Q: What is the target?

A: A thioredoxin family protein from Paenibacillus, possibly one domain of it. The binder is a nanobody.

Q: Here are the starting sequences, each numbered sequentially rather than by an antibody scheme.

Target: MRLLKFYQENCAPCKSVDTFLKNNDVEFQDIHAFDQAHLSAAYAIGSVPTLILLNDDGNEVGRSIGFKPEEIKALVSQFLI

Nanobody: QVQLVESGGGLVQAGGSLRLSCAASGFTSNNYDMYWYRQAPGKEREWVAAIDKGDGDTEYADSVKGRFTISRDNAKNTVYLQMNSLKPEDTAVYYCYVYDRTDYWGQGTQVTVSA

The two are predicted to dock like this:
């Protein structure tokens, strides 16, 4: 499992997601949504923050859009033990 | 152009209630996630509540869960924060917020809860 976090500057909920994940010791890869626009297009990213959970085959198995702590907990439940 | 105007703040005794309003203009609030943040003196701005676009789910910071309710009136393009059982620790400037390619903040409304 690998978690991608799409973000940009001047985005208060992006900071909220970042802090939440770090406080819960959840590993993730930062992807800047405008600097890596090809990745944003590939995952159909319409806004930030967006979290994409990938399985070991690299396939998307879930996502969370915005800052939604309970939704994020459910998405990353295997990391919160 | 995006504008957010908060109102409804004031002075209230502990245990009291207030309802904050956020009048949105320049966009349709139902197409966006909408947020309340607050900033107490000497502290960083912190997240309080969120309502998902499309009359979706609501979420709350642990410190306000069960006491605060975020809601939306699409006919008025307005988001509300109902604050019940207020505590002195809730004293802060409350900000309405939306993200659309960048931060948009309201000017804030002061809430003061006296012991």
């Amino acid at each position: 499992m690998r978690l991608l976090k799409f973000y940009q500057e001047n985005c208060a909920p992006c900071k909220s997601v970042d802090t939440f994940l770090k406080n819960n010791d959840v590993e993730f890869q930062d992807i800047h949504a405008f600097d890596q626009a090809h990745l944003s297009a590939a995952y159909a990213i319409g806004s930030v923050p967006t979290l994409i959970l990938l399985n070991d085959d690299g396939n998307e198995v879930g996502r969370s859009i915005g800052f939604k702590p309970e939704e994020i907990k459910a998405l990353v439940s295997q990391f919160l033990i | 152009q995006v504008q957010l105007v908060e109102s409804g703040g004031g002075l209230v005794q502990a245990g009291g209630s207030l309802r904050l309003s956020c009048a949105a203009s320049g966009f349709t609030s139902n197409n966006y996630d909408m947020y309340w943040y607050r900033q107490a003196p000497g502290k960083e701005r912190e997240w309080v509540a969120a309502i998902d676009k499309g009359d979706g789910d609501t979420e709350y910071a642990d410190s306000v869960k069960g006491r605060f309710t975020i809601s939306r009136d699409n006919a008025k393009n307005t988001v509300y924060l109902q604050m019940n059982s207020l505590k002195p620790e809730d004293t802060a400037v409350y900000y309405c917020y939306v993200y659309d390619r960048t931060d948009y903040w309201g000017q804030g409304t002061q809430v003061t809860v006296s012991a």

Where is the site?

A: It spans the target's Gln8 to Pro13, Phe34, Ser47 to Pro49, and Ile65 to Glu71. The nanobody meets it with its three CDR loops and framework residues Tyr37, Trp47 and Trp105. All structures and outcomes here are computed predictions, untested by experiment.

Q: In the opening round, is any binding penalty predicted from Tyr35→Leu + Tyr97→Gln + Thr102→Asn?

A: Yes, a large one. Tyr35 in CDR1 and Tyr97 in CDR3 both rest on target Pro13 and hydrogen-bond to the backbone of target Phe67 and Ala12, respectively. Thr102 only grazes the target. The variant has no reliable pose, perhaps because both rings around the proline are gone.

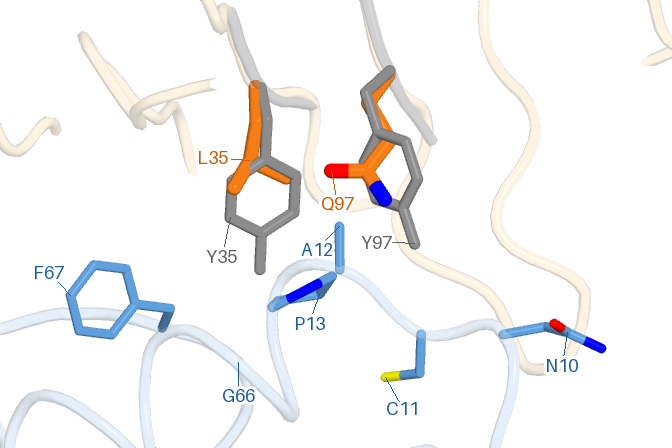
Tyr97→Gln and Tyr35→Leu are overlaid on the earlier pose near target Ala12, Pro13 and Phe67, with old side chains gray, new ones orange and target residues blue. Dashes in these pictures mark polar contacts in a single prediction; some don't hold up in repeat predictions, and the text doesn't count them.

Q: I'm tempted to drop Tyr97→Asn + Tyr99→Arg from the panel. Would I miss a better binder?

A: No, drop it; predicted binding declines sharply. Tyr99 in CDR3 lies against target Gln8, Cys11 and Val48, hydrogen-bonding to Gln8. No dependable pose emerges, but a charge may suit that partly nonpolar patch poorly, and asparagine offers less surface than Tyr97.

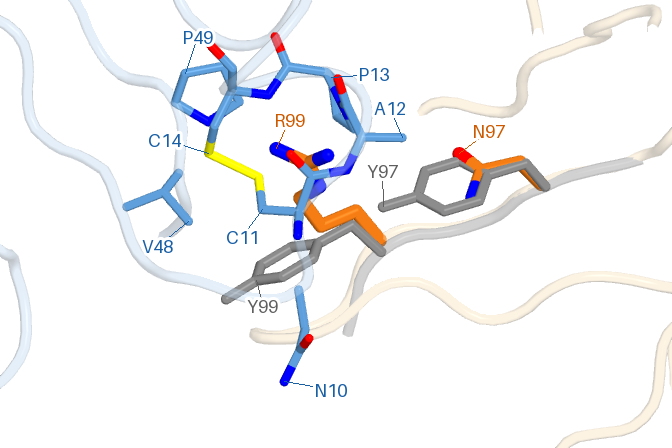
Tyr99→Arg and Tyr97→Asn are overlaid on the earlier pose near target Cys11, Pro13 and Val48.

Q: In which direction does Asp52→Arg + Tyr99→Asp push predicted binding?

A: Steeply downward, with no settled pose. Asp52 in CDR2 forms a salt bridge with target Lys68, which arginine would probably repel. Position 99 again receives a charge, so either mutation could be responsible.

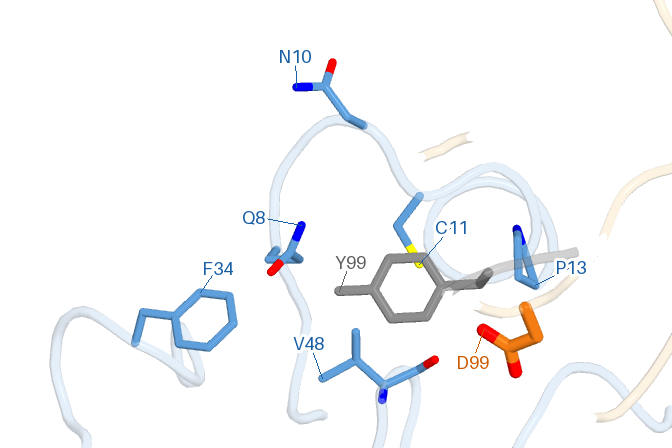
Tyr99→Asp is overlaid on the earlier pose near target Gln8, Cys11 and Val48.

Q: Does Tyr35→Thr + Glu59→Asn + Asp103→Met carry a predicted penalty?

A: Yes, a heavy one. Glu59 in CDR2 lies along target Lys68 to Glu70 and bonds to the Glu70 backbone. Asp103 in CDR3 bonds to the target backbone from Asn10 to Ala12. These contacts and Tyr35's are all at risk, and no convincing pose remains.

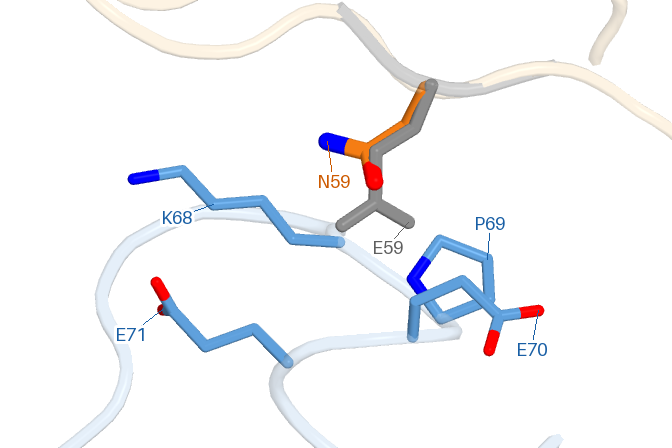
Glu59→Asn is overlaid on the earlier pose near target Lys68, Pro69 and Glu70.

Q: Would dropping Ala50→Phe + Glu59→Lys + Thr102→Ser mean missing a better binder?

A: No, binding is predicted to be far worse. Ala50 in CDR2 just brushes target Phe67. The new pose is uncertain, but a ring might crowd that spot, and Lys59 would bring positive charge near target Lys68.

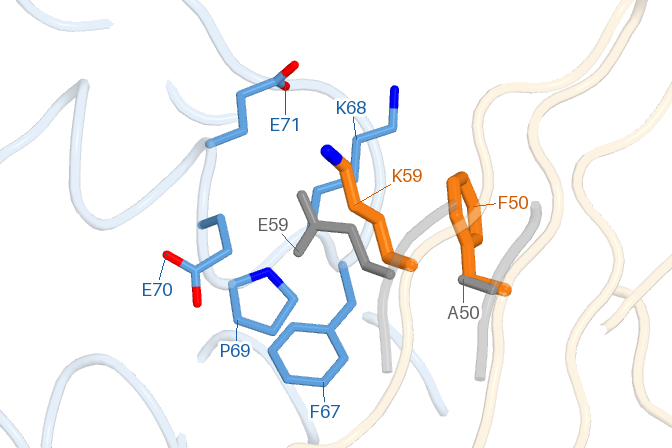
Glu59→Lys and Ala50→Phe are shown with target Phe67, Lys68 and Glu70.

Q: Which way does Glu59→Phe + Tyr97→His move predicted binding?

A: Nowhere; it stays about level. Phe59 still lies along target Lys68 to Glu70, and His97 still touches target Pro13, but both positions lose their hydrogen bonds. The nanobody's Asp103 shifts its packing from target Asn10 to Cys11 and Ala12. Retained packing may make those bonds dispensable here. The starting nanobody remains the best design so far.

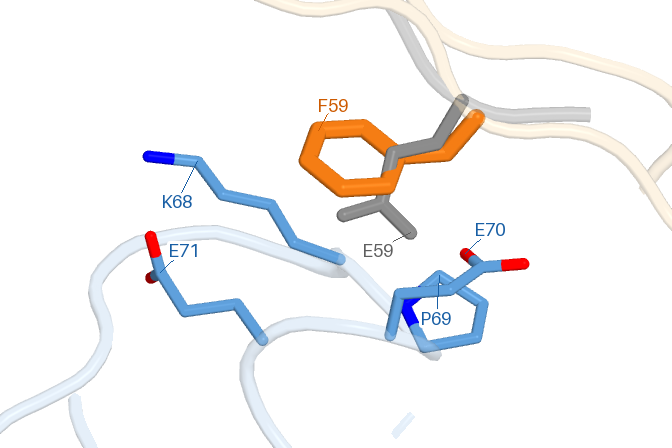
Glu59→Phe is shown with target Lys68, Pro69 and Glu70.

Q: Any predicted penalty from Tyr35→Phe + Tyr97→Arg?

A: Yes, a severe one, without a reliable pose. Phe35 lacks the hydroxyl for bonding to target Phe67, while Arg97 replaces a ring against target Ala12 and Pro13 with a flexible, charged chain. Their effects cannot be separated.

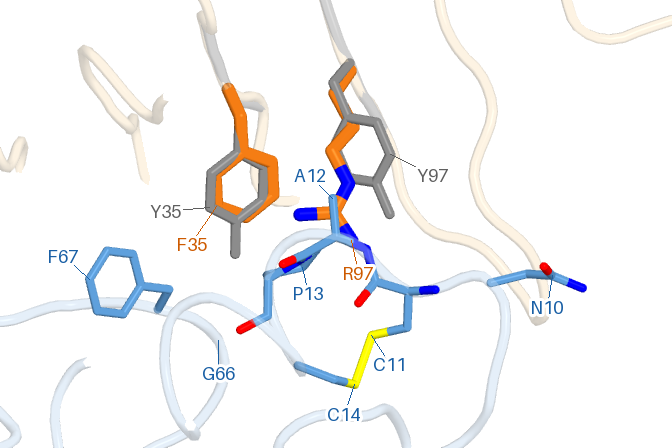
Tyr97→Arg and Tyr35→Phe are overlaid on the earlier pose near target Ala12, Pro13 and Phe67.

Q: Would I lose a better binder by dropping Glu59→Leu + Tyr99→Phe + Arg101→Gln?

A: No, predicted binding falls a long way. Glu59 bonds to target Glu70, and Tyr99 and the backbone of CDR3's Arg101 bond to target Gln8. Leucine and phenylalanine cannot form side-chain hydrogen bonds, but with no trustworthy pose, the cause stays open.

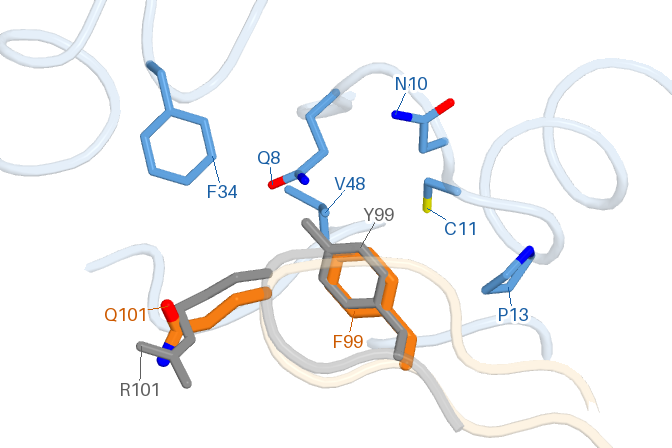
Tyr99→Phe and Arg101→Gln are shown with target Gln8, Phe34 and Val48.

Q: Where does Asp33→Arg + Tyr99→His send predicted binding?

A: Far downward, and the pose is unresolved. Asp33 in CDR1 skims target Ile65, Gly66 and Lys68, so arginine could meet a like charge. Histidine may also fit poorly where Tyr99 meets target Cys11 and Val48.

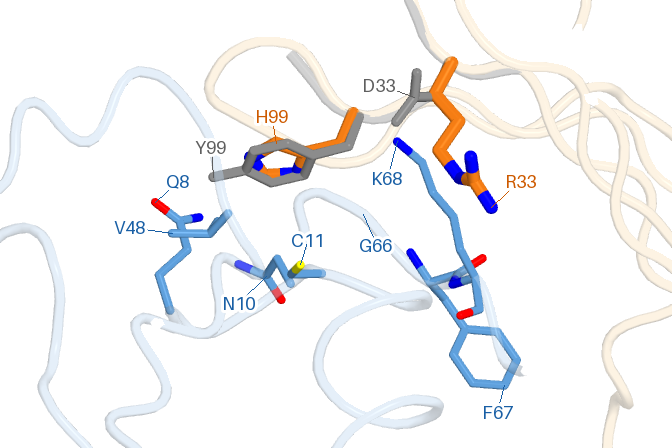
Tyr99→His and Asp33→Arg are overlaid on the earlier pose near target Cys11, Val48 and Lys68.

Q: Is a penalty expected from Asp52→Thr + Tyr97→Trp?

A: Yes, a large one, with no firm pose. Threonine cannot keep the salt bridge to target Lys68, and tryptophan may be too bulky for Tyr97's place against target Ala12 and Pro13.

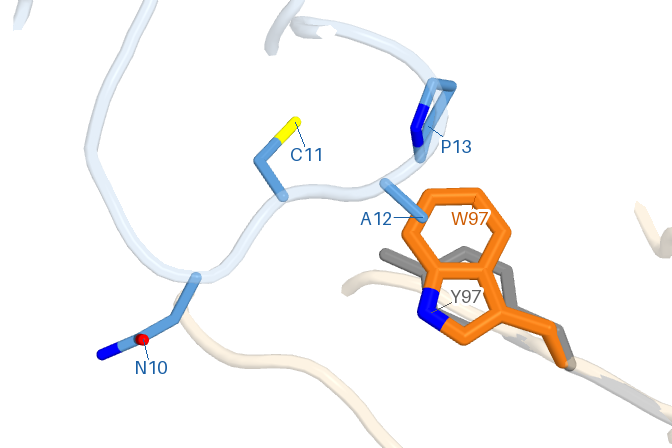
Tyr97→Trp is overlaid on the earlier pose near target Ala12 and Pro13.

Q: Suppose I drop Asn31→Ile + Ala50→Ile. Do I miss a better binder?

A: Yes, keep it; it is predicted to bind better. Position 31 in CDR1 has no lasting target contact before or after. Where Ala50 only brushes target Phe67, Ile50 presses against target Lys68, whose long hydrocarbon stem suits a nonpolar neighbour. That plausibly helps, though neither mutation is tested alone. Both carry forward in the best design so far.

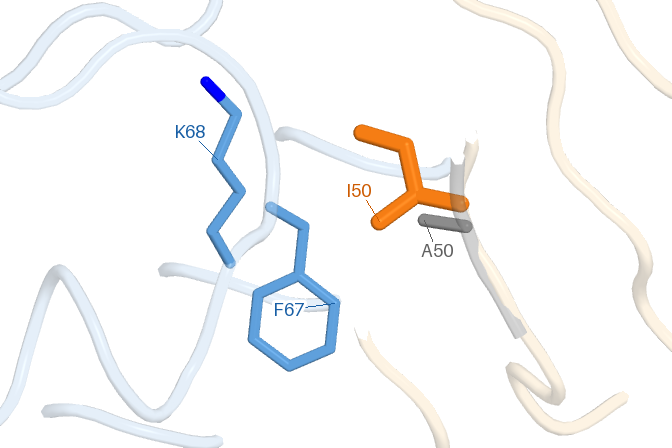
Ala50→Ile is shown with target Phe67 and Lys68.

Q: In which direction does Tyr97→His + Tyr99→Glu + Asp103→Asn push predicted binding?

A: Sharply downward, with no dependable pose. His97 is tolerated alongside Phe59, so suspicion leans toward the charge on Glu99, near target Cys11 and Val48, or disturbance of Asp103's bonds to the target backbone.

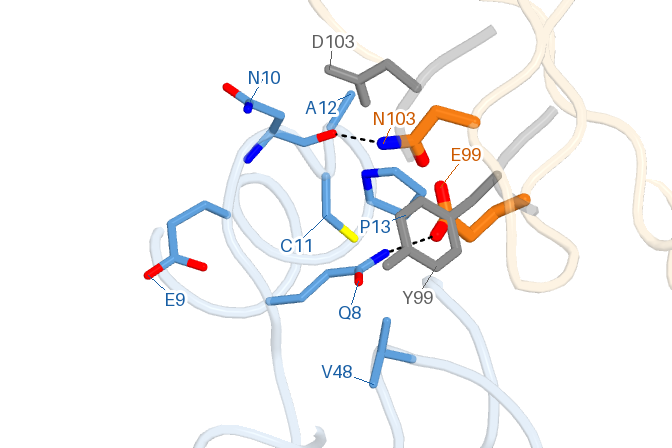
Tyr99→Glu and Asp103→Asn are shown with target Asn10, Cys11 and Val48.

Q: Any predicted penalty from Tyr99→Val + Arg101→Leu?

A: None; it's a bonus. Val99 gives up tyrosine's hydrogen bond and its contact with target Val48, and sits against target Gln8 and Cys11. Arg101 only grazes target Gln8 by this stage, whereas Leu101 packs against target Phe34, a natural hydrophobic partner.

Elsewhere, the nanobody's Asp33 gains a bond to target Ser47, Lys53 bonds to the target Gly46 backbone, and Ile50 reaches target Gly66. Tyr37 loses its bond to target Ser16, and Asp103 its bonds to target Asn10 and Cys11. The interface seems to resettle, so credit belongs to the pair, which joins the best design so far.

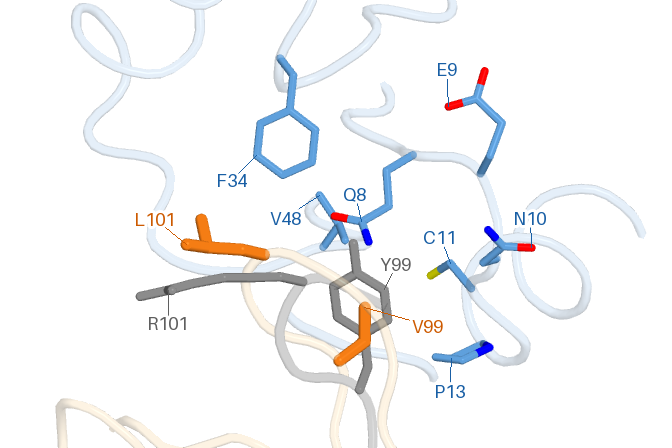
Tyr99→Val and Arg101→Leu are shown with target Gln8, Cys11 and Phe34.

Q: Would leaving out Asp33→Glu + Asp52→Gly + Asp55→Glu cost me a better binder?

A: Yes, keep it; predicted binding improves. The longer Glu33 retains the bond to target Ser47 and adds packing against target Ile65. Gly52 gives up the salt bridge to target Lys68, and Lys53's bond disappears. Position 55 in CDR2 has no stable contact either way. In this design the nanobody's Asp57 pairs with Lys68, which may make Asp52 expendable. All three mutations enter the best design so far.

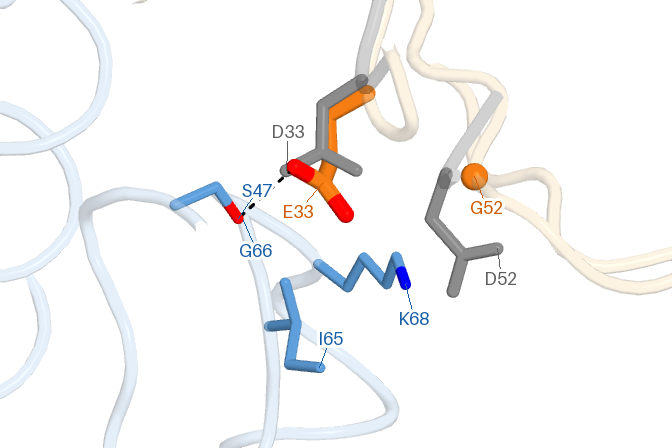
Asp33→Glu and Asp52→Gly are shown with target Ser47, Ile65 and Lys68.

Q: Which way does Ile50→Val + Gly52→Tyr + Tyr97→Phe push predicted binding?

A: A long way down, leaving no clear pose. Valine may reach target Gly66 and Lys68 less well, Tyr52 adds bulk where glycine makes no lasting contact, and Phe97 cannot bond to the target Ala12 backbone. Any of these could contribute.

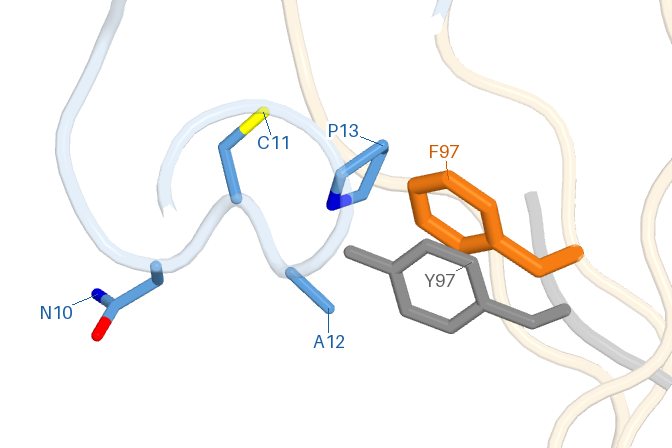
Tyr97→Phe is shown with target Ala12 and Pro13.

Q: Does Gly52→Ser + Glu59→Tyr bring a predicted penalty?

A: Yes, a big one, and the pose is uncertain. Glu59 now bonds to the backbone of target Glu70 and Glu71, which tyrosine may not manage. Yet Phe59 is tolerated in an earlier design, so altered loop shape from losing Gly52 is also possible.

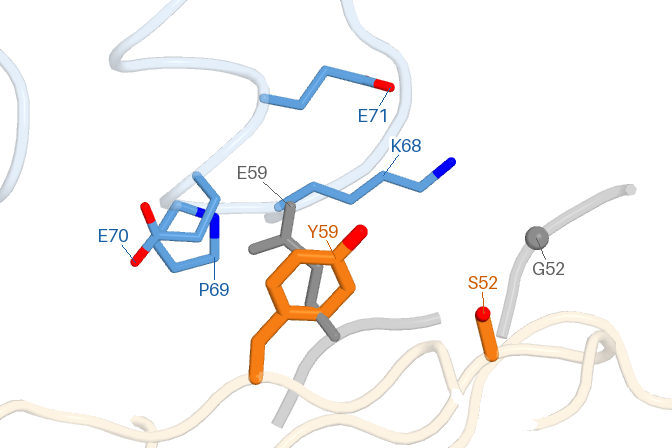
Glu59→Tyr and Gly52→Ser are shown with target Lys68, Glu70 and Glu71.

Q: If I drop Glu33→Asp + Asp57→Leu, do I miss a better binder?

A: No, it is predicted to bind much worse. Asp33 makes only glancing contacts, losing the bond to target Ser47 and the packing on Ile65. Leu57 in CDR2 touches target Lys68 without a salt bridge, though it removes a like charge near target Glu71. Since Asp33 works in earlier designs that have Asp52, leaving Lys68 without either acidic partner may matter more.

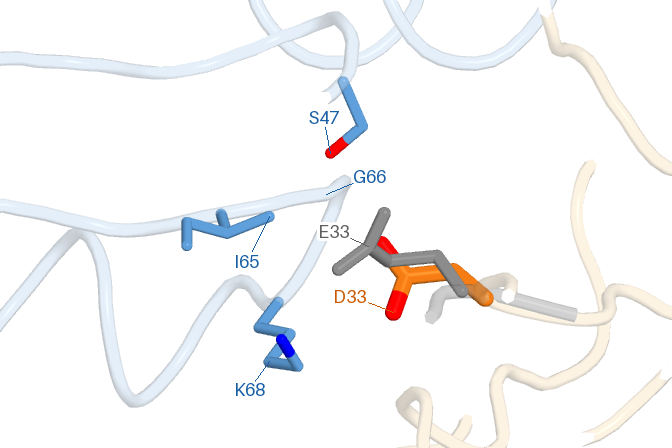
Glu33→Asp is shown with target Ser47, Ile65 and Lys68.

Q: In which direction does Tyr97→Thr + Asp103→Glu move predicted binding?

A: Strongly downward, with no reliable pose. Threonine is probably too short to replace Tyr97 against target Ala12 and Pro13, and the longer Glu103 may fit less well beside target Asn10.

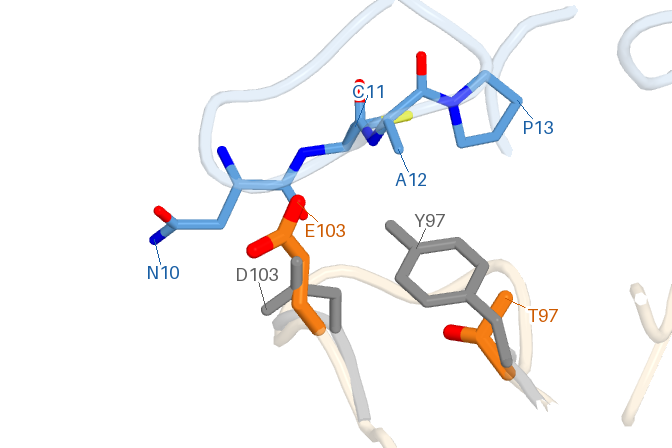
Asp103→Glu and Tyr97→Thr are overlaid on the earlier pose near target Asn10, Ala12 and Pro13.

Q: Which design is best overall?

A: The one carrying Asn31→Ile + Asp33→Glu + Ala50→Ile + Asp52→Gly + Asp55→Glu + Tyr99→Val + Arg101→Leu. It is predicted to bind far better than the start, with a confidently modelled interface.

Its sequence is: QVQLVESGGGLVQAGGSLRLSCAASGFTSNIYEMYWYRQAPGKEREWVAIIGKGEGDTEYADSVKGRFTISRDNAKNTVYLQMNSLKPEDTAVYYCYVVDLTDYWGQGTQVTVSA

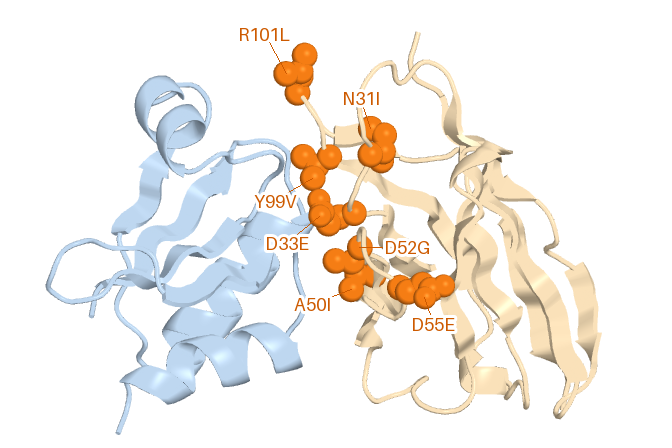
The final complex has the target in pale blue, the nanobody in pale orange and side chains that differ from the start as orange spheres.

Q: What does this target want from a binder?

A: The predictions favor aromatic cover over target Ala12 and Pro13, from the nanobody's Tyr35 and Tyr97, supported by Tyr37 and Trp105, with Trp47 against target Phe67 and Pro69. They also favor aliphatic side chains: Ile50 against target Gly66 and Lys68, Val99 against Gln8 and Cys11, and Leu101 against Phe34.

On the polar side, they favor Glu33 reaching target Ser47, an acid such as Asp57 paired with target Lys68, Glu59 bonding to the target backbone at Glu70 and Glu71, and Asp103 beside target Asn10.

Because mutations come in groups, the warnings are inferences. The predictions argue against replacing Tyr35, placing small, charged or oversized residues at 97, putting charge at 99, enlarging Gly52 once it is in place, and meeting target Lys68 with positive charge or no acidic partner.